Student: The target is an Lrp/AsnC ligand binding domain-containing protein from Phyllobacteriaceae: MKPVFVQLRCQPGKTYEVADALYKREIASELYSTSGDYDLLLKVYIEDGVDVGKFINDNVANIPGIVRSLTTLTFRAF

The starting antibody Fv is: VH: QVQLQQSGPELVRPGVSVKISCKGSGYDIAKYYTHWVKQSHAESLEWIGVIFAARGYINYNQKFKDKATMTVDISSSTAYLELARLTSEDSAIYYCARKEIGPLYYDYWGQGTLVTVSS VL: DIVMTQTPKFLLVSAGDKVTITCKASQSVYSNLTWYQQKPGQSPKLLIYYAENRYAGVPDRFTGSGYGTDFTFTISTVQAEDLAVYFCQQSYDIPRTFGGGTKVEIK

Folding the sequences together gives this model.
């Protein structure tokens, strides 16, 4: 499994609720609050046979309070 | 090899408590979810809750919040389920199960611990 | 709580028959549906994860399908060793919930 990174922009005042929901889904390998255009940085590991876009839509993007997301695939660790 | 080894069967009287152990070998128990499941009979599985020691995360099924207490001893690589004030309705097989962060399934299960509450 | 309604409760079949088991969720669980097999005297064993994916080492005769609320598990040609209780489980929401199980017996 390779990591996938997701940056999340949350509605004002909703960041901790979104973070809590991500933990309850038991998918967050790492989860950080961040500065800049996004509020959260999520690291997830997804099984090789699973569609990444579908997984993110079904398990992340459907959480109330998320305004937008940016998914970054990875190819090689150095 | 990854293995979850549970403590042996318990035969107890109503009103007492029991503490079931689940020793995880071949992995760091603190870095995995440990879930607990009750099997009252062959066709009845109920989720009790989940614990993740490295994050201090605990979540109980509301049905079991006043019955069950989950803990992990990281140094012994052992998860525990304590059941309080036992009644005949608590007679069941109790399983621990391991879940990795990410995958939405239990990859390893303990062998089960039979708890029998005699009247 | 998300209620998982599993049907049928019992199947008596002959070796070589096709077995079909369904699970219906009371609300969408998306693809967060897992199928477990429990043989007599054993703990549950993972067969199908994320609705449609066979776990490593699971024979090709076991398949799963579905999305949202309606899920199907199939054994294409049942074998004697497939005598077990089969469970679906949703892992979308807390509490996690299981179907009521399907006991499969071989004539």
């Amino acid at each position: 499994m390779k990591p996938v990174f997701v940056q999340l922009r949350c509605q004002p005042g909703k960041t901790y609720e979104v973070a809590d929901a991500l933990y309850k889904r038991e998918i967050a390998s790492e989860l950080y609050s961040t500065s800049g255009d996004y509020d959260l940085l999520l690291k997830v590991y997804i099984e090789d046979g699973v569609d990444v876009g579908k997984f993110i839509n079904d398990n992340v993007a459907n959480i109330p309070g998320i305004v937008r997301s940016l998914t970054t695939l990875t190819f090689r660790a150095f | 090899q990854v293995q979850l080894q549970q403590s042996g069967p318990e035969l107890v009287r109503p009103g007492v408590s029991v503490k079931i152990s689940c020793k995880g070998s071949g992995y760091d128990i603190a870095k995995y979810y440990t879930h607990w499941v009750k099997q009252s009979h062959a066709e009845s599985l109920e989720w009790i809750g989940v614990i993740f020691a490295a994050r201090g995360y605990i979540n109980y099924n509301q049905k079991f919040k006043d019955k069950a207490t989950m803990t992990v001893d990281i140094s012994s690589s052992t998860a525990y389920l304590e059941l309080a004030r036992l009644t005949s309705e608590d007679s069941a097989i109790y399983y621990c199960a391991r879940k990795e962060i990410g995958p939405l399934y239990y990859d390893y299960w303990g062998q089960g611990t039979l708890v029998t509450v005699s009247s | 709580d998300i209620v998982m309604t599993q049907t049928p409760k019992f199947l008596l079949v002959s070796a070589g028959d096709k077995v079909t088991i369904t699970c219906k969720a009371s609300q969408s669980v998306y693809s967060n549906l897992t199928w477990y097999q429990q043989k007599p005297g054993q703990s549950p064993k993972l067969l199908i994860y994320y609705a449609e994916n066979r776990y490593a080492g699971v024979p090709d005769r076991f398949t799963g399908s579905g999305y949202g609320t309606d899920f199907t598990f199939t054994i294409s040609t049942v074998q004697a060793e497939d005598l077990a209780v089969y469970f679906c489980q949703q892992s979308y929401d807390i509490p996690r919930t299981f179907g009521g199980g399907t006991k499969v017996e071989i004539k």

Where do they meet?

Tutor: Mainly along target residues Y23 to E30 and Y45 to N62. Antibody residues carry H: or L:, target residues have no prefix, and numbering is sequential along each chain. Every structure and effect on binding here is computed, not measured.

Student: L:S31 in CDR-L1 hydrogen-bonds to K54. Does binding rise after L:S31→Y?

Tutor: No, it is predicted to fall sharply. Tyrosine lies against K54 and F55, but that bond goes, as does L:Y50's to N59. The ring may be too bulky.

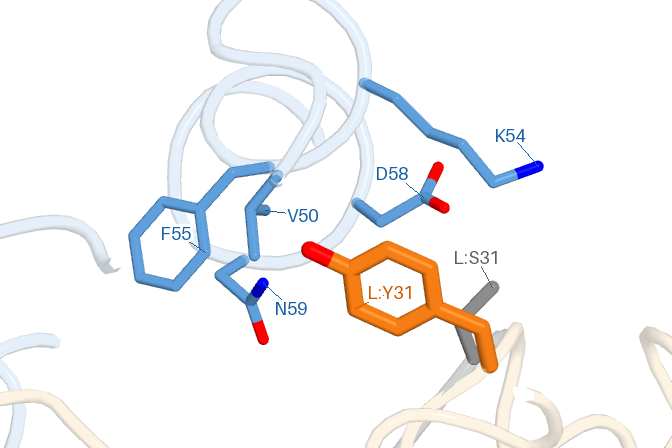
L:S31→Y near K54 and F55, with the old side chain gray, the new orange and target residues blue. Only one of the repeated predictions is pictured each time, with dashes for its possible hydrogen bonds; the discussion ignores those that don't recur across predictions.

Student: H:I101 touches I27, A28 and S29; L:Y50 touches V50 and F55 and bonds to N59. Is the H:I101→M, L:Y50→D mutant worse than the running best?

Tutor: Yes, far worse in the model. Methionine shifts to S29 and Y45, while aspartate only grazes F55. Losing hydrophobic cover probably hurts, though either change could be responsible.

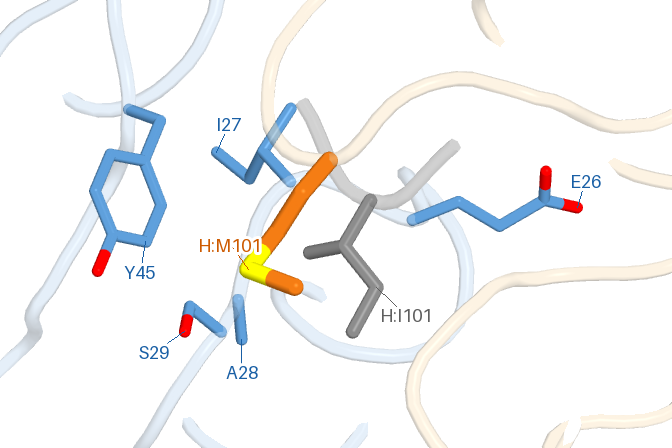
H:I101→M beside I27, A28, S29 and Y45.

Student: L:R96 bonds to K24's backbone and salt-bridges E26. Should I worry about L:R96→Q?

Tutor: No, predicted binding stays about level. Glutamine hydrogen-bonds to E26, so a neutral partner seems sufficient here.

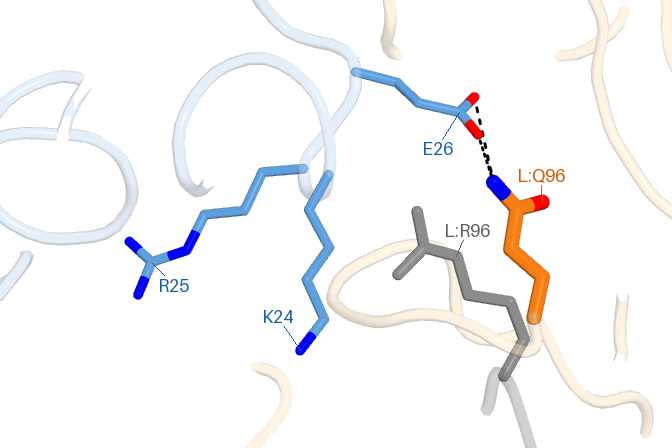
L:R96→Q beside K24, R25 and E26.

Student: L:Y92 in CDR-L3 rests against R25 and bonds to N62. Does L:Y92→N raise binding?

Tutor: Yes, it is predicted to, and this becomes the running best. Asparagine merely brushes D58, while L:Y50 trades its N59 bond for one to F55's backbone. Perhaps the smaller residue lets the light chain settle differently.

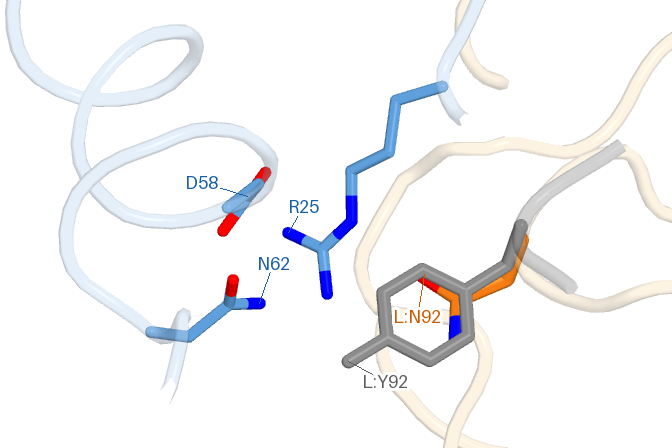
L:Y92→N near R25, D58 and N62.

Student: H:Y105 touches and bonds to E47. L:Y50 covers V50 and F55, now bonding to D58 and the K54 and F55 backbone. Is the H:Y105→R, L:Y50→N mutant worse?

Tutor: Yes, predicted binding drops steeply. Arginine salt-bridges E47, but asparagine only skims N59, and H:K99 loses its E26 salt bridge. The new charge pair apparently cannot replace what the rings provide.

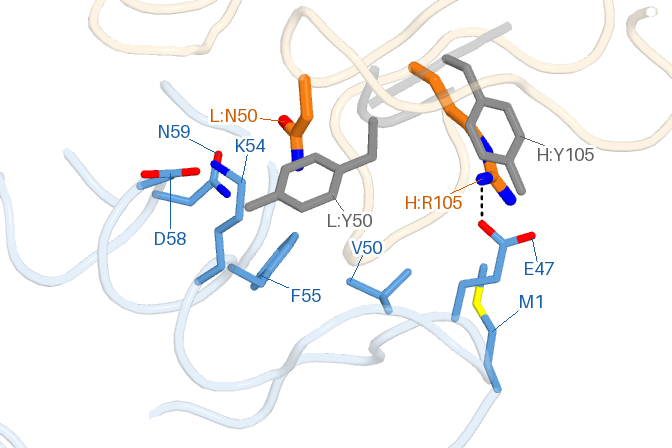
L:Y50→N and H:Y105→R near E47, V50, F55 and N59.

Student: H:I29 and H:A30 in CDR-H1 make no lasting target contact. Could H:I29→L with H:A30→T damage binding?

Tutor: They seem to leave predicted binding alone. Neither new residue engages the target either.

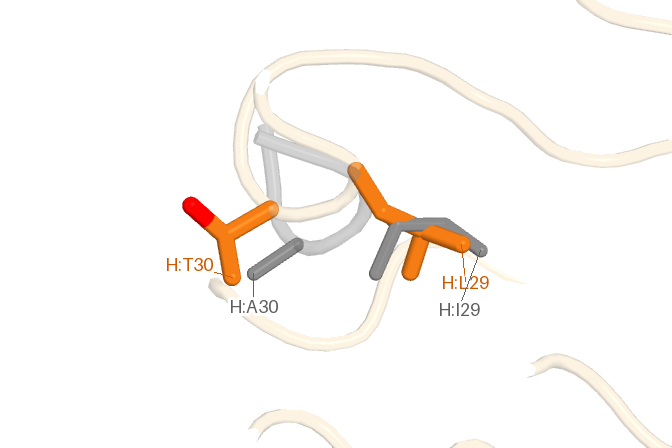
H:I29→L and H:A30→T, with no target residue close enough to draw.

Student: L:Y30 lies against D58, and L:N53 grazes G49 and V50. Does binding rise after L:Y30→Q with L:N53→T?

Tutor: No, the model has it falling. Glutamine still meets D58, threonine brushes V50, and L:N92 gains a bond to R25, so the contacts don't readily explain it.

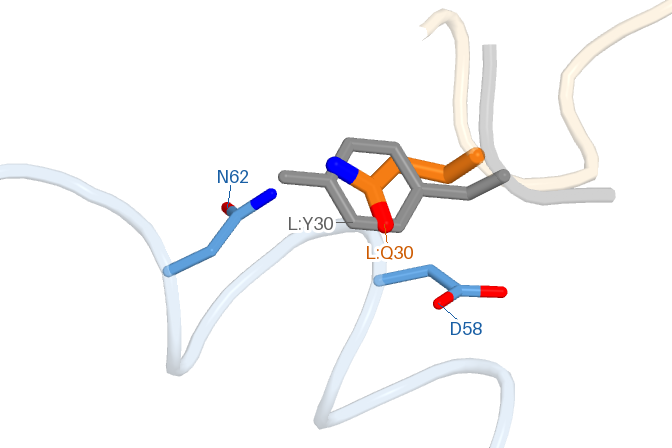
L:Y30→Q beside D58 and N62.

Student: H:Y33 leans on E26, and framework residue L:Y49 on E47. Is the H:Y33→N, L:Y49→N mutant worse?

Tutor: Yes, it is predicted to be. Each asparagine hydrogen-bonds to its glutamate, but H:K99's salt bridge and H:R55's bonds to the A28 and S29 backbone disappear. The rings may supply support that small polar groups cannot.

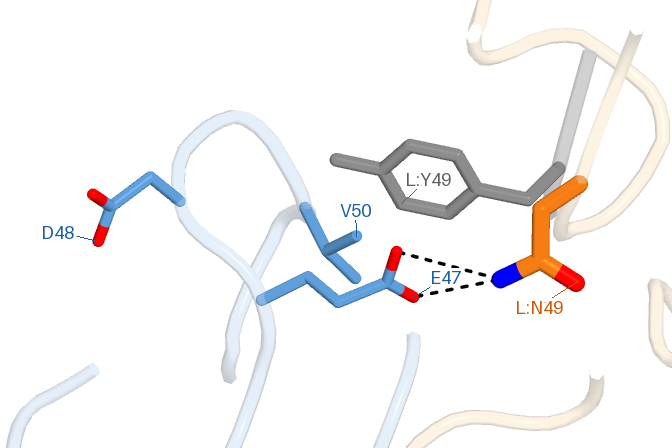
L:Y49→N near E47, D48 and V50.

Student: H:G102 in CDR-H3 bonds backbone to backbone with E26, and L:S31 bonds to K54. Are H:G102→N and L:S31→R a concern?

Tutor: Yes, binding is predicted to worsen. Asparagine bonds to E47 instead, and H:P103 loses contact with M1 and E47, suggesting a displaced loop. Arginine salt-bridges D58 but puts positive charge beside K54.

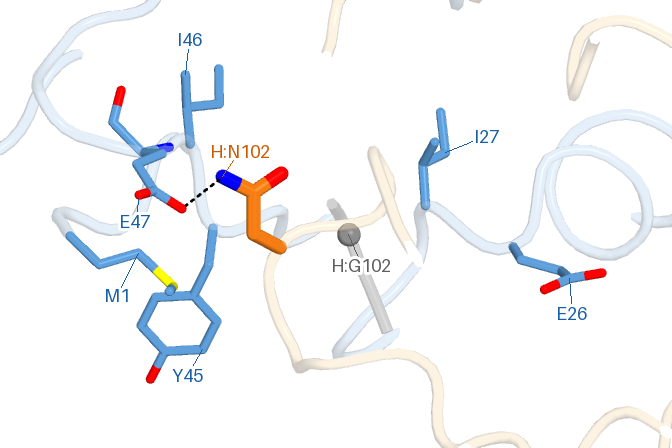
H:G102→N near M1, E26 and E47.

Student: L:I94 has no persistent target contact. Does L:I94→G raise binding?

Tutor: No, the prediction stays flat. Glycine makes none either, so the side chain seems dispensable.

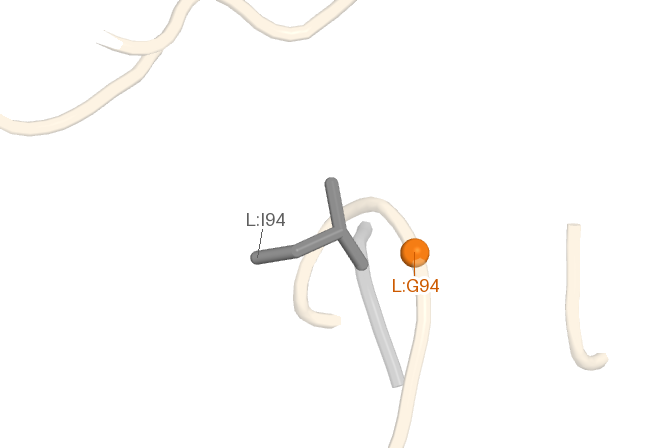
L:I94→G, with no target residue within drawing range.

Student: Neither H:I29 nor L:P95 holds the target. Is the H:I29→L, L:P95→T mutant worse?

Tutor: No, it is predicted to bind better, and both changes carry forward. Neither new residue engages the target, so contacts offer no explanation. Replacing proline might relax CDR-L3, but that change is never tried alone.

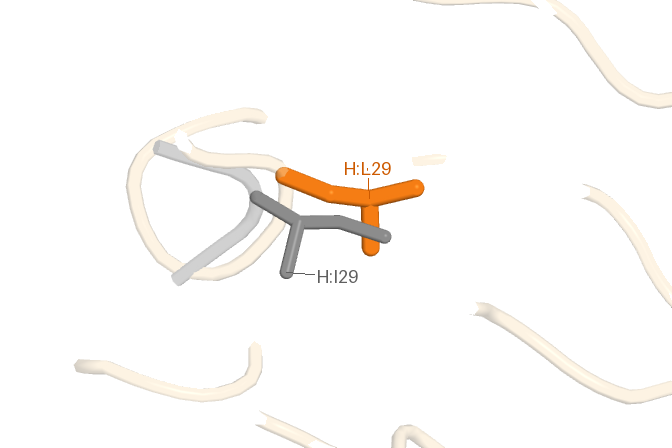
H:I29→L, with no target residue near enough to show.

Student: H:Y33 rests on E26, and H:Y105 bonds to E47. Should H:Y33→V with H:Y105→K worry me?

Tutor: Yes, predicted binding is much weaker. Valine hardly reaches E26, and lysine, despite its charge, forms no lasting contact. Both glutamates lose an aromatic neighbor, which probably matters.

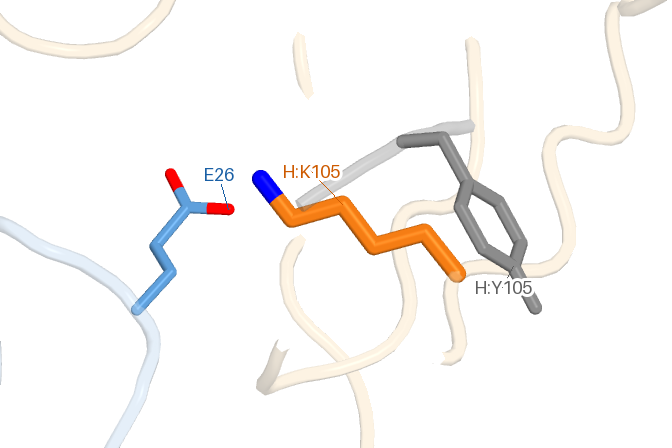
H:Y105→K near E26, with the old binder laid onto the new pose.

Student: L:Y30 now touches D58 and N62, while L:Y50 covers V50 and F55 and bonds to the helix. Does binding rise after L:Y30→R with L:Y50→I?

Tutor: No, it falls heavily in the model. Both keep their packing partners, but isoleucine has no hydroxyl and loses the bonds to K54, F55 and D58. Hydrophobic contact alone seems insufficient, though arginine may share the blame.

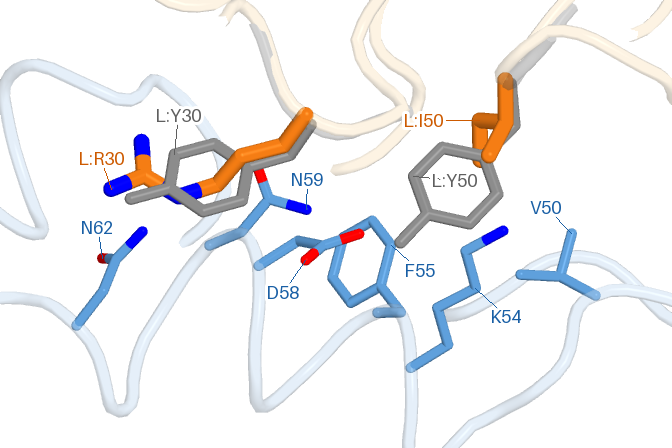
L:Y50→I and L:Y30→R near V50, F55, D58 and N62.

Student: L:N53 grazes G49 and V50, and L:I94 now touches K24. Is the L:N53→Y, L:I94→G mutant worse?

Tutor: No, it is predicted to be better and becomes the running best. Tyrosine settles against V50, while glycine skims K24, R25 and E26. Covering more of V50 plausibly helps, since L:I94→G alone was neutral, although on an earlier design.

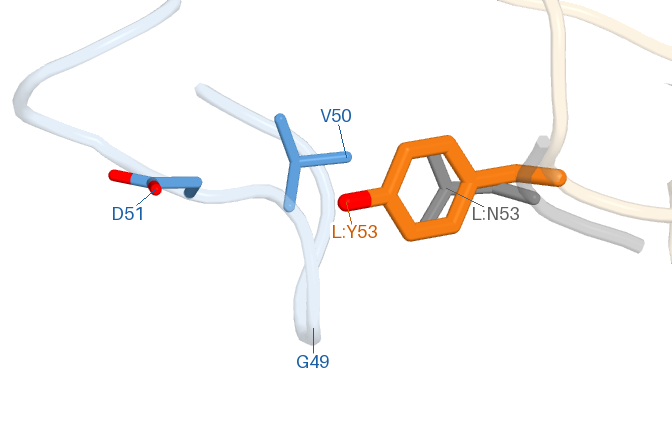
L:N53→Y beside G49, V50 and D51.

Student: With L:G94 just brushing that stretch, could L:G94→S hurt?

Tutor: Yes, binding is predicted to weaken. Serine meets K24, and H:Y105 loses its E47 bond. Crowding is a doubtful explanation, since the larger isoleucine was tolerated earlier.

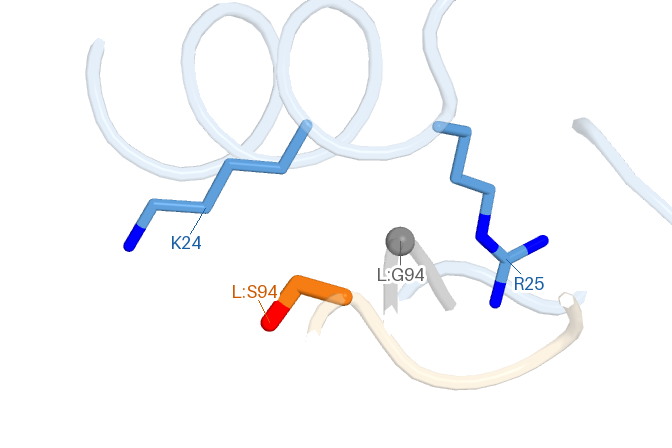
L:G94→S beside K24 and R25.

Student: H:R55 in CDR-H2 touches Y23 and bonds to the A28 and S29 backbone; L:S31 bonds to K54. Does H:R55→F with L:S31→V raise binding?

Tutor: No, modelled binding falls. Phenylalanine still meets Y23, and valine touches K54 and D58, but neither side chain can hydrogen-bond, which is the likely cost.

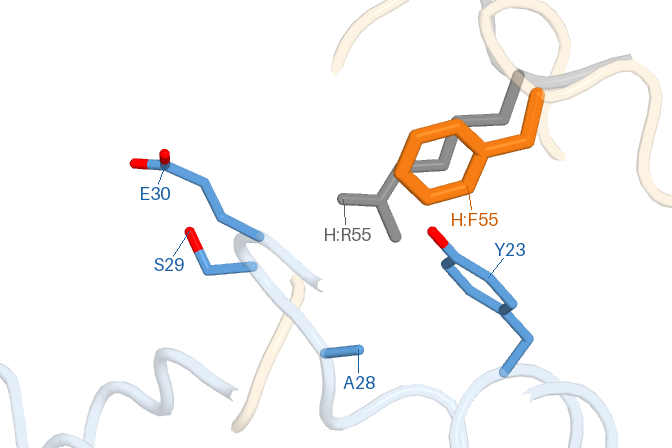
H:R55→F near Y23, A28 and S29.

Student: L:Y49 sits against E47. Is the L:Y49→D mutant worse?

Tutor: Yes, far worse by prediction. Aspartate gives up the ring's contact and places negative charge beside E47, probably repelling it.

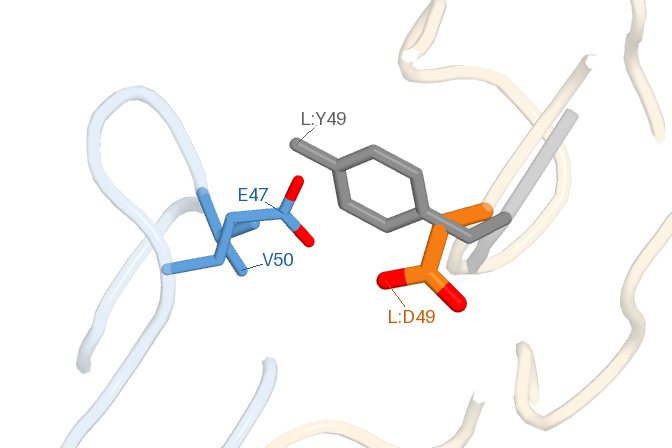
L:Y49→D near E47 and V50.

Student: Which design comes out best overall?

Tutor: The one with H:I29→L, L:N53→Y, L:Y92→N, L:I94→G and L:P95→T. It is predicted to bind far better than the start, with a confidently modelled interface: VH: QVQLQQSGPELVRPGVSVKISCKGSGYDLAKYYTHWVKQSHAESLEWIGVIFAARGYINYNQKFKDKATMTVDISSSTAYLELARLTSEDSAIYYCARKEIGPLYYDYWGQGTLVTVSS VL: DIVMTQTPKFLLVSAGDKVTITCKASQSVYSNLTWYQQKPGQSPKLLIYYAEYRYAGVPDRFTGSGYGTDFTFTISTVQAEDLAVYFCQQSNDGTRTFGGGTKVEIK

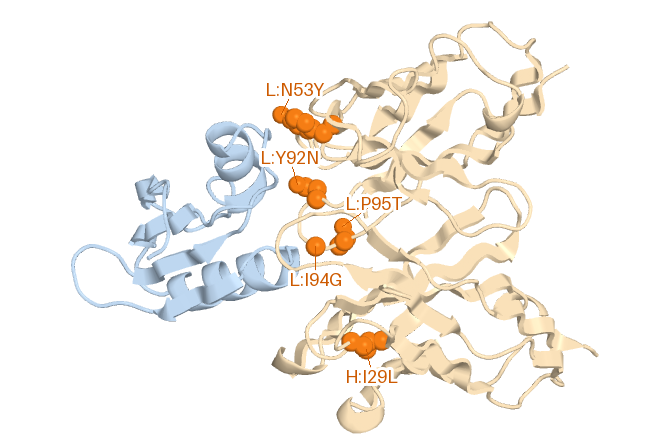
The final complex, with the target pale blue, the binder pale orange and changed side chains as orange spheres.

Student: What does this target want from a binder?

Tutor: The predictions favor surrounding E26 with the H:Y33 ring, polar H:H35, positive H:K99 and the backbone of H:G102; L:96 can be arginine or glutamine. Nearby, H:R55 bonds to exposed backbone and H:I101 gives hydrophobic contact.

They also favor tyrosines: L:Y49 and H:Y105 at E47, L:Y53 on V50, L:Y30 by D58, and especially L:Y50, which combines packing with hydrogen bonds. Smaller residues suit L:31 (serine), L:92 (asparagine) and L:94 (glycine).

They disfavor negative charge near E47, bulk at L:31, and trading the tyrosines around the glutamates for short or positive side chains. Many of these preferences come from paired changes, so individual contributions remain uncertain.